# An antibody meets the end of an alanine-rich helix

A glycine sits just past the end of an alanine-rich helix, with no side chain to shield its backbone. It belongs to our target, a muconolactone isomerase domain-containing protein from Pseudomonadota, and the binder is an antibody Fv. All structures and binding changes here are computed predictions, not measurements.

Target sequence: MQVLLHAHLRKPDRMSNQEFFGAWKQESAAVAAGVAAGVIQKVWKVPGRYEVIAIVEVESVEQIDALTHSLPLFKLGYDFMCDFQWTLLGSYEEWSQRLEVLAGE

Starting design: VH: EVQLVQSGAEVKKPGSSVKVSCKASGGNVILPYSSWVRQAPGQGLEWMGGILPVFDTANYAQKFQGRVTITADESTSTAYMELSSLRSEDTAVYYCARLIVSFREPPQVHFSWGQGTLVTVSS VL: NFMLTQPHSVSESPGKTVTISCTRSSGSIGSNDVYWYQQRPGSAPTTVIYRDDKRPSGVPDRFSGSIDSSSNSASLTISGLKTEDEADYYCQSVDNTRRNLVFGGGTKLTVL

The predicted pose of the binder on its target:
Amino acid sequence: MQVLLHAHLRKPDRMSNQEFFGAWKQESAAVAAGVAAGVIQKVWKVPGRYEVIAIVEVESVEQIDALTHSLPLFKLGYDFMCDFQWTLLGSYEEWSQRLEVLAGE
Amino acid sequence: EVQLVQSGAEVKKPGSSVKVSCKASGGNVILPYSSWVRQAPGQGLEWMGGILPVFDTANYAQKFQGRVTITADESTSTAYMELSSLRSEDTAVYYCARLIVSFREPPQVHFSWGQGTLVTVSS
Amino acid sequence: NFMLTQPHSVSESPGKTVTISCTRSSGSIGSNDVYWYQQRPGSAPTTVIYRDDKRPSGVPDRFSGSIDSSSNSASLTISGLKTEDEADYYCQSVDNTRRNLVFGGGTKLTVL
């Protein structure tokens, strides 16, 4: 099943740019690994904000936590600055096929 | 650097099964992913399936669905591929390929390959 | 499901430049990263290009990768050819619908 990740990173006032972007650089390597493994289908950085949007392929809701806990930001103890929002996505083509039935006579 | 060592060559009879191991040593692993690829004599690389241990699930090429089982043991950094109902056409070198993440600057994300395991299926 | 098509063989003289193509049958070549592997006879493959155009440590800079959206293809370019470059070369990409790795058929490079 596909899920949408909208990730917010809130930089603490006392954290240096070097530490903040250094941690994100490590996270970016994990994103590249997720893409190479086919788990991350597409990923975008939101301009002007510390935000990332991704389409992720998982087989269960439990895999969302498994993936999240394996990421560098969580493993390095930066989870306090992460706000991850997950939205389940359905196929629009499958929905279109159901509309034939739902609208039927 | 990461070293991948596979189990030794095997000779099997038709109808039997084979289980090949692939142990990784060295290197850091974020989102470990192991893939299995075979190569029949004189042929190209054929993907069989892969496993992402964090999900505790494997995915398989359609051709091998139902005959191949891929597992991993994270405590020993070892992946396994088992192919059942062997036929002479399954004679091949079986490779593991493991996704390697390096935190060098710049960070590198690419596959490293094991040495290969020859499986010969003959009556 | 898509396929990756490579020429069966290419040849070129030492010191020259060769380009090996990898054409994607459906969907955009730019949708998924392309990897390139070198396989010498009797040896396991080794990665020479990852994520379209990046080299692992230890791969000479005479190896380069590129993407051409207009022909829907990736290319491996080897300049300053050496006899040691004689090998089979494979491209590989990912099909996200089933998390499948897709390999090209391979190209035998002969250095004459």
């Amino acid at each position: 099943m596909q899920v949408l990740l909208h990730a917010h990173l809130r930089k603490p006032d006392r954290m240096s740019n070097q530490e903040f972007f250094g941690a994100w650089k490590q996270e970016s390597a994990a994103v590249a690994a997720g893409v190479a493994a086919g788990v991350i289908q597409k990923v975008w950085k939101v301009p002007g904000r510390y935000e990332v949007i991704a389409i992720v392929e998982v087989e269960s809701v439990e895999q969302i936590d498994a993936l999240t806990h394996s990421l560098p930001l969580f493993k390095l103890g930066y989870d306090f600055m992460c706000d991850f929002q997950w939205t389940l996505l359905g196929s629009y083509e499958e929905w279109s096929q159901r509309l034939e039935v739902l609208a039927g006579e | 650097e990461v070293q991948l060592v596979q189990s030794g060559a095997e000779v099997k009879k038709p109808g039997s099964s084979v289980k090949v191991s692939c142990k990784a040593s060295g290197g850091n692993v974020i989102l470990p992913y192991s893939s299995w690829v075979r190569q029949a004599p004189g042929q190209g690389l054929e993907w069989m399936g892969g496993i992402l241990p964090v999900f505790d699930t494997a995915n398989y090429a359609q051709k091998f669905q139902g005959r191949v089982t891929i597992t991993a043991d994270e405590s020993t950094s070892t992946a396994y591929m088992e192919l059942s109902s062997l036929r002479s056409e399954d004679t091949a070198v079986y490779y593991c390929a493991r996704l390697i993440v390096s935190f060098r600057e710049p960070p590198q994300v690419h596959f490293s390959w094991g040495q290969g395991t020859l499986v010969t299926v003959s009556s | 499901n898509f396929m990756l098509t490579q020429p069966h063989s290419v040849s070129e003289s030492p010191g020259k430049t060769v380009t090996i193509s990898c054409t994607r049958s459906s969907g955009s070549i730019g949708s998924n990263d392309v990897y390139w592997y070198q396989q010498r006879p009797g040896s396991a493959p080794t990665t020479v290009i990852y994520r379209d155009d990046k080299r692992p440590s230890g791969v000479p800079d005479r190896f380069s990768g590129s993407i051409d959206s207009s022909s829907n293809s990736a290319s491996l370019t080897i300049s300053g050819l050496k006899t040691e470059d004689e090998a089979d070369y494979y491209c590989q990409s990912v099909d996200n619908t089933r998390r499948n790795l897709v390999f090209g058929g391979g190209t035998k490079l002969t250095v004459l």

Numbering runs sequentially along each chain rather than following an antibody scheme. Binder residues are marked heavy or light, and each variant is built on, and compared with, the best design so far.

## The helix end and the neighboring hydrophobic patch

What does light V94Y do to binding? It brings a large predicted reduction. Light Val94, in CDR-L3, only grazes target Val35, Ala36 and Gly38, and with tyrosine the complex cannot be modelled reliably. The ring may be too bulky for this spot.

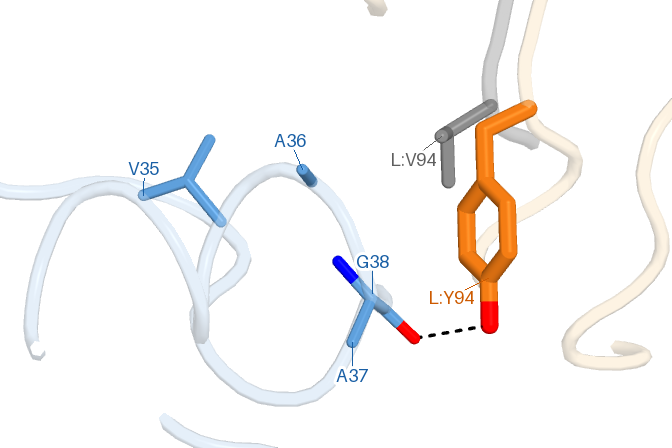
Light V94Y beside target Val35 through Gly38, with the old side chain gray, the new one orange and target residues blue. These views use one predicted model apiece and draw its polar contacts as dashes; the discussion ignores those that don't recur across predictions.

Do heavy V54T and F55R together affect binding at all? Yes, they are predicted to weaken it severely. In CDR-H2, heavy Val54 rests on target Ala66, and heavy Phe55 on target Val39, Gln63 and Leu67. The variant has no dependable pose. Polar replacements probably suit this greasy patch poorly, though neither can be blamed alone.

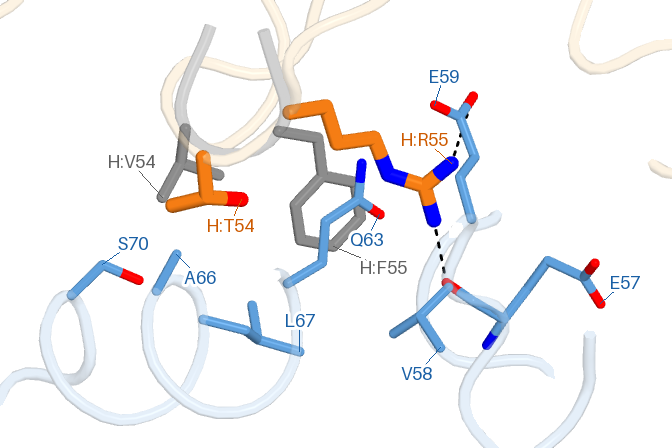
Heavy V54T and F55R near target Gln63, Ala66 and Leu67.

Do heavy Y33R and V54S compromise recognition of the target? Yes, predicted recognition suffers badly. Heavy Tyr33 and Val54 cover target Ala37 and Ala66, respectively, and without them no convincing complex emerges. Alanine's methyl group offers arginine and serine no polar partner, which may explain the pair's result.

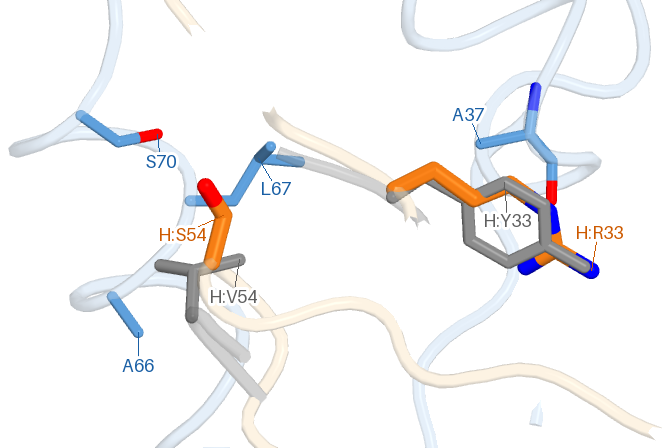
Heavy Y33R and V54S, laid onto the earlier pose, with target Ala37, Ala66, Leu67 and Ser70.

## The light chain and the glycine loop

Does light Y35E tighten or loosen the binder's grip? It loosens the modelled grip, so the starting design stays. Light Tyr35 brushes target Ala36, while glutamate makes no lasting contact. So faint a contact explains little, though a charge may be unwelcome near this nonpolar surface.

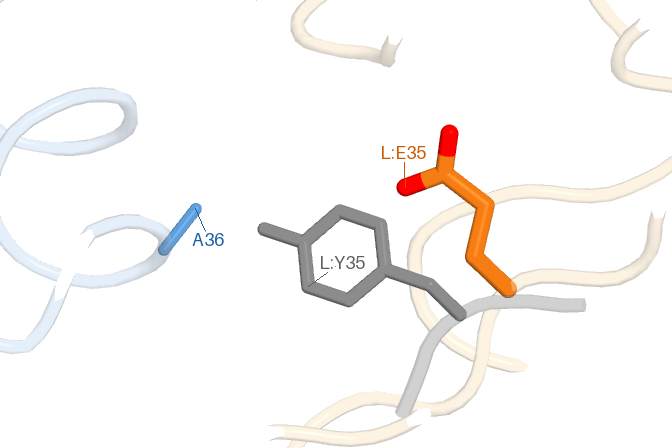
Light Y35E next to target Ala36.

Does light S31K outperform the best design so far? Yes, by a wide predicted margin, and it is carried forward. Light Ser31 has no consistent target partner, whereas the longer lysine lies against target Gln41.

The pose also shifts. Heavy Pro32 gains target Ala33, and heavy Leu52 gains target Ala33 and Ala37, while heavy Ile30, Leu31 and Val54 leave target Ala30, Leu67 and Ala66, respectively. The benefit may owe as much to this reseating as to lysine's own contact.

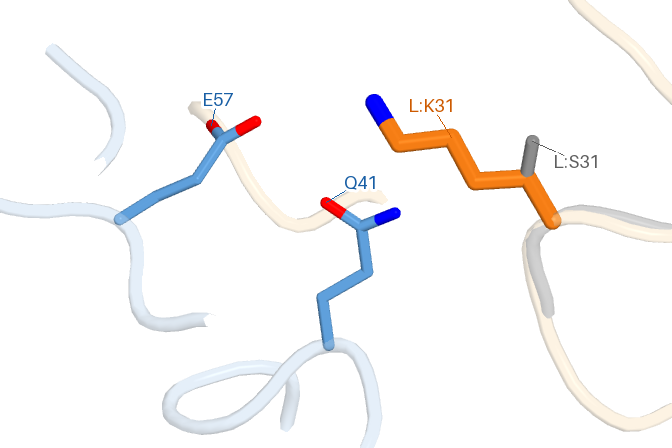
Light S31K with target Gln41 and Glu57, the old binder laid onto the new pose.

What is the outcome of light V94S? Predicted binding drops. Light Val94 now sits against target Gly38, but serine loses that contact and the pose changes. Since tyrosine also fares poorly, this position seems to need a modest hydrophobic group.

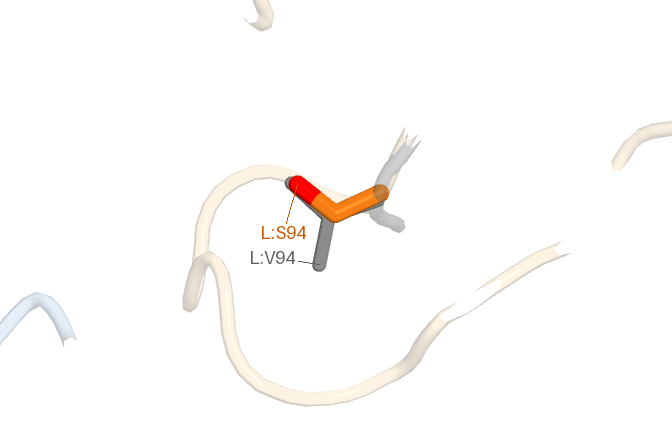
Light V94S, the old binder laid onto the new pose, with no target residue near enough to draw.

Does light R99K make any difference? Not really: the prediction is neutral, and arginine stays. Light Arg99 touches target Val39 and hydrogen-bonds to the backbone of target Glu57. Lysine gives up that bond but keeps the positive charge and contacts target Gly38 and Val39, apparently an even trade.

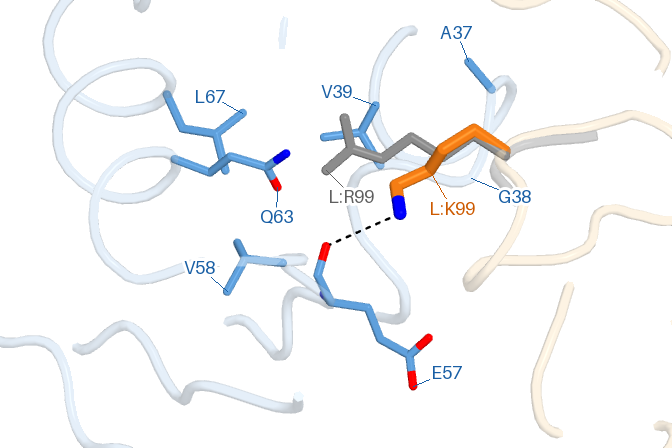
Light R99K near target Gly38, Val39, Glu57 and Gln63.

Does light N96Q hurt recognition? Yes, the predicted loss is large. Light Asn96 hydrogen-bonds to the backbone of target Gly38 and leans on target Gln41 and Glu57. Glutamine keeps the bond and the Gln41 contact, but presses against Gly38 instead of Glu57. Its extra methylene may spoil a close fit, although the contacts hardly explain so steep a fall.

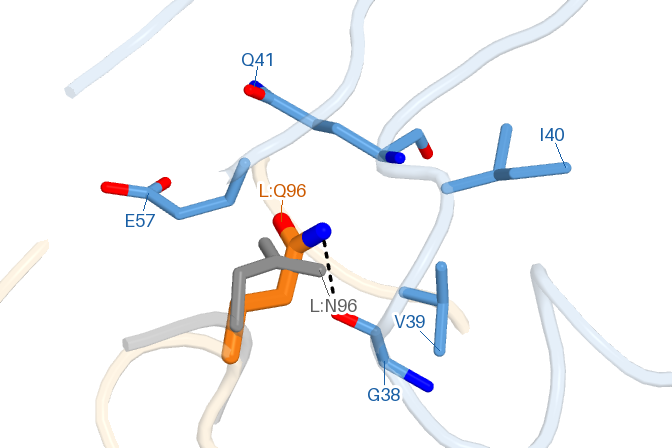
Light N96Q with target Gly38, Gln41 and Glu57.

## The alanine face and the backbone at its tip

Does heavy L52V weaken or strengthen the grip? It strengthens the predicted grip and joins the best design so far. Heavy Leu52 spans target Ala33 and Ala37, while valine reaches only Ala33. Meanwhile heavy Pro32 gains target Ala29 and heavy Tyr33 gains target Ala33 and Ala36, as heavy Leu99, Val101 and Phe103 give up helix contacts. The shorter side chain may let CDR-H1 settle closer.

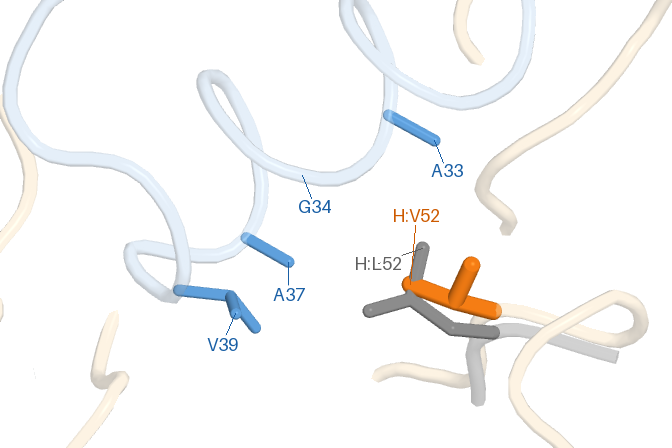
Heavy L52V facing target Ala33, Gly34, Ala37 and Val39.

Is it fair to say light L101Q beats that design? No, predicted binding is on par, and leucine stays. Light Leu101 skims target Ala36, and glutamine hydrogen-bonds to that residue's backbone. However, heavy Leu99 loses its contact with the same alanine, perhaps cancelling the gain.

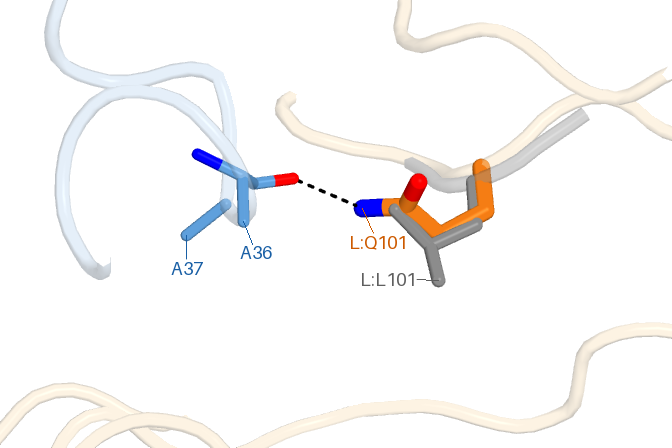
Light L101Q beside target Ala36 and Ala37.

How does binding respond to light N96L? It is predicted to fall sharply. Leucine is close to asparagine in size, but its side chain cannot hydrogen-bond to target Gly38, and it only grazes that glycine and target Gln41. Other contacts go too, including the bond from light Gly30's backbone to target Lys42. Taken with the glutamine result, this suggests that both the amide and its reach matter.

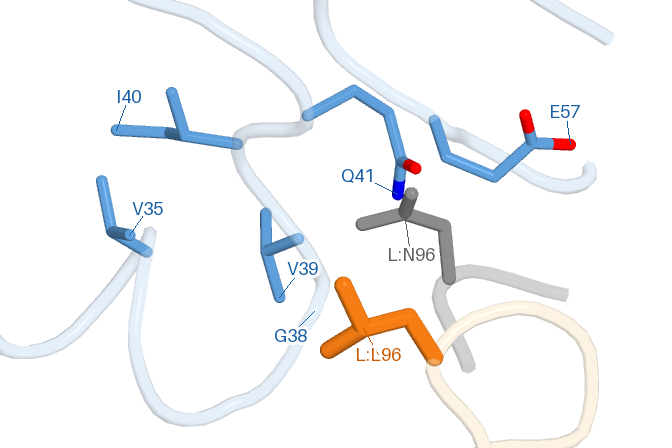
Light N96L near target Gly38, Gln41 and Glu57.

Do heavy V52I and T57M do anything to binding? Yes, they strengthen it in the prediction, and both are carried forward. Isoleucine keeps valine's contact with target Ala33 and adds Ala37. Methionine reaches target Val39, where heavy Thr57 has no stable contact. Heavy Phe55 also trades target Ala30 for Ser70, and light Val94 gains target Ala37. Fuller hydrophobic coverage is a plausible reason, but the credit belongs to the pair.

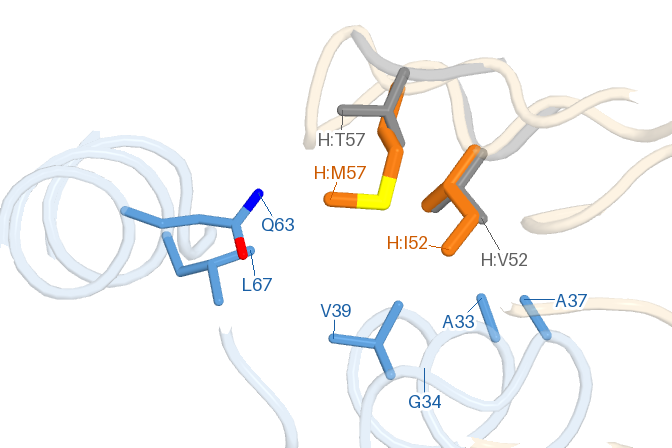
Heavy V52I and T57M with target Ala33, Ala37, Val39 and Leu67.

## Along the helix and its edges

Does heavy V109Y compromise recognition? No, modelled recognition is unaffected, and valine is retained. Both side chains make only glancing contact with target Ala32, so the ring seems to find room in CDR-H3 without adding anything useful.

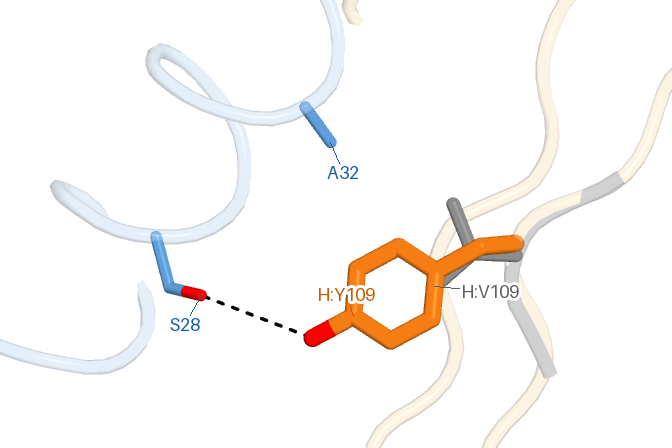
Heavy V109Y near target Ser28 and Ala32.

Do heavy I52F and light T97E firm up or relax the binder's hold? The predicted hold is far weaker. Heavy Ile52 covers target Ala33 and Ala37, and phenylalanine extends to Gly34 and Val39 as well. Yet heavy Tyr33 loses target Ala36, and heavy Met57 loses target Val39. Light position 97 remains at the fringe of target Glu57. The ring may crowd its neighbors, or the glutamates may repel each other; this variant cannot separate the effects.

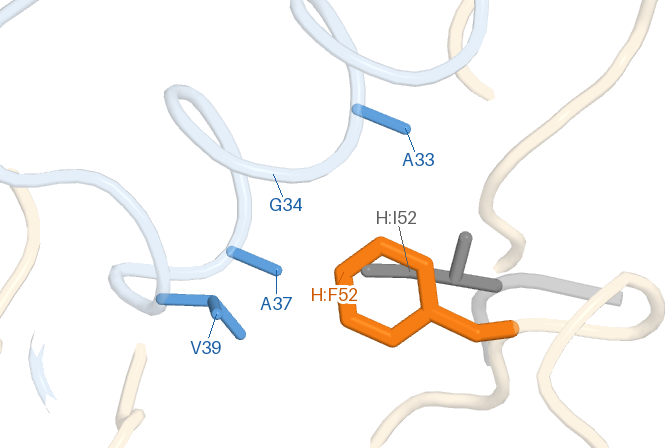
Heavy I52F against target Ala33, Gly34, Ala37 and Val39.

Does light D33I improve on the best design so far? No, the two are level in computed binding, so aspartate stays. Light Asp33 hardly reaches target Val35, while isoleucine rests against it. The better hydrophobic match seems to count for little here.

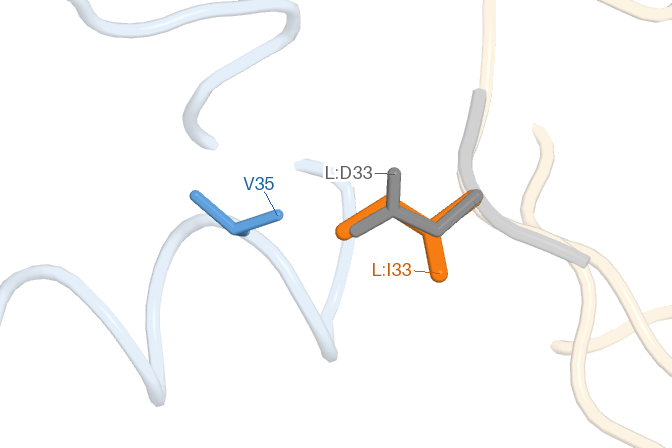
Light D33I beside target Val35.

What comes of heavy Y33F? There is no meaningful shift in predicted binding, and tyrosine is kept. Either ring lies across target Ala33, Ala36 and Ala37, and in the variant heavy Phe55 also picks up target Ala30. The ring, rather than the hydroxyl, appears to do the work.

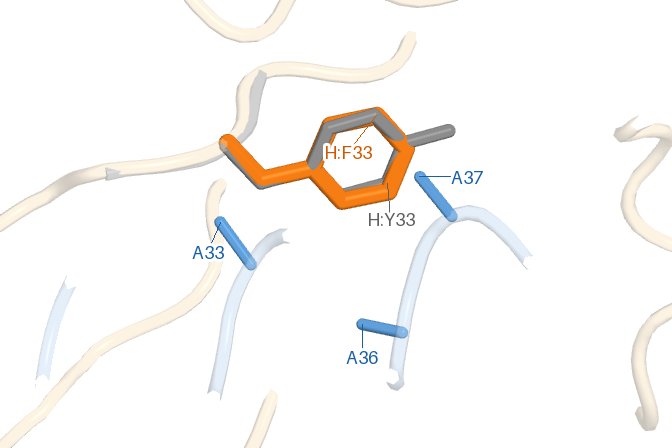
Heavy Y33F over target Ala33, Ala36 and Ala37.

Does heavy I52K change binding at all? Yes, it is predicted to weaken it greatly. Isoleucine sits on target Ala33 and Ala37. Lysine leaves Ala33, hydrogen-bonds to the Ala37 backbone and reaches target Val39. The pose shifts, with heavy Phe55 and Met57 gaining contacts while heavy Pro32 loses target Ala29 and heavy Tyr33 loses target Ala33 and Ala36. The new bond probably cannot repay the cost of putting a charge on this nonpolar face.

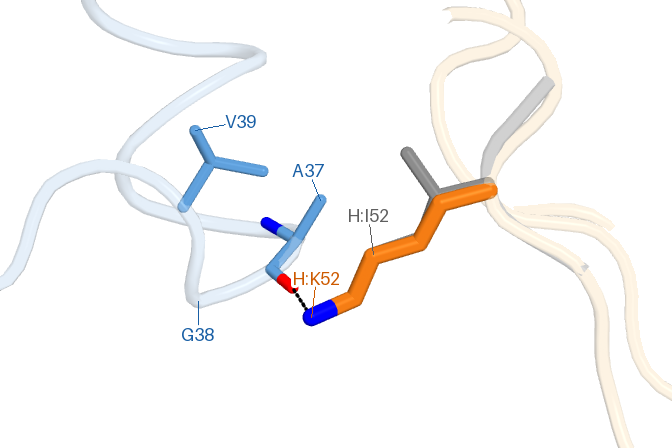
Heavy I52K with target Ala37, Gly38 and Val39, the old binder laid onto the new pose.

## The whole interface

The best design overall carries light S31K, heavy L52I (by way of valine) and heavy T57M. It is predicted to bind far better than the start, with a confidently modelled interface.

Final design: VH: EVQLVQSGAEVKKPGSSVKVSCKASGGNVILPYSSWVRQAPGQGLEWMGGIIPVFDMANYAQKFQGRVTITADESTSTAYMELSSLRSEDTAVYYCARLIVSFREPPQVHFSWGQGTLVTVSS VL: NFMLTQPHSVSESPGKTVTISCTRSSGSIGKNDVYWYQQRPGSAPTTVIYRDDKRPSGVPDRFSGSIDSSSNSASLTISGLKTEDEADYYCQSVDNTRRNLVFGGGTKLTVL

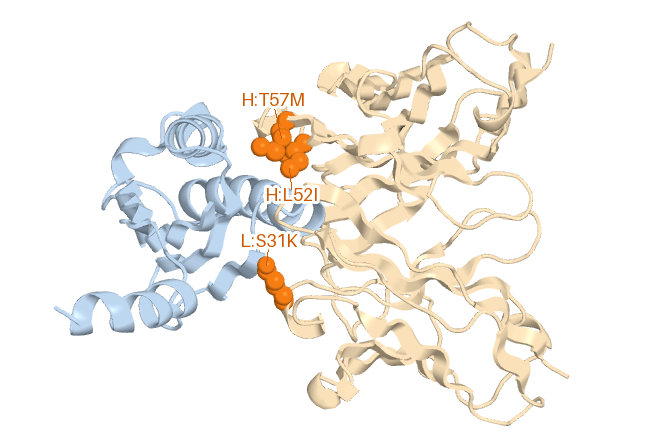
The final complex, with the target pale blue, the binder pale orange and side chains that differ from the start as orange spheres.

On the target's alanine face, the predictions favor nonpolar side chains of carefully matched size: an aromatic ring at heavy 33, and a beta-branched isoleucine or valine at heavy 52. Alongside them, heavy Phe55 covers target Leu67, Ser70 and Leu71, and heavy Met57 covers target Val39, though neither position is tested alone.

Around target Gly38, they favor a compact valine at light 94, asparagine at light 96 to bond with the exposed backbone, and lysine at light 31 to reach target Gln41. Light 33, 99 and 101 and heavy 109 tolerate the replacements tried, without predicted gain.

The predictions argue against lysine at heavy 52, glutamate at light 35, a bulky or small polar residue at light 94, and a longer or nonpolar one at light 96. Paired mutations also cast doubt on a ring at heavy 52 and arginine at heavy 33 or 55. An added contact or hydrogen bond is not enough by itself; the predictions favor side chains that also let their neighbors sit snugly against the helix and its loop.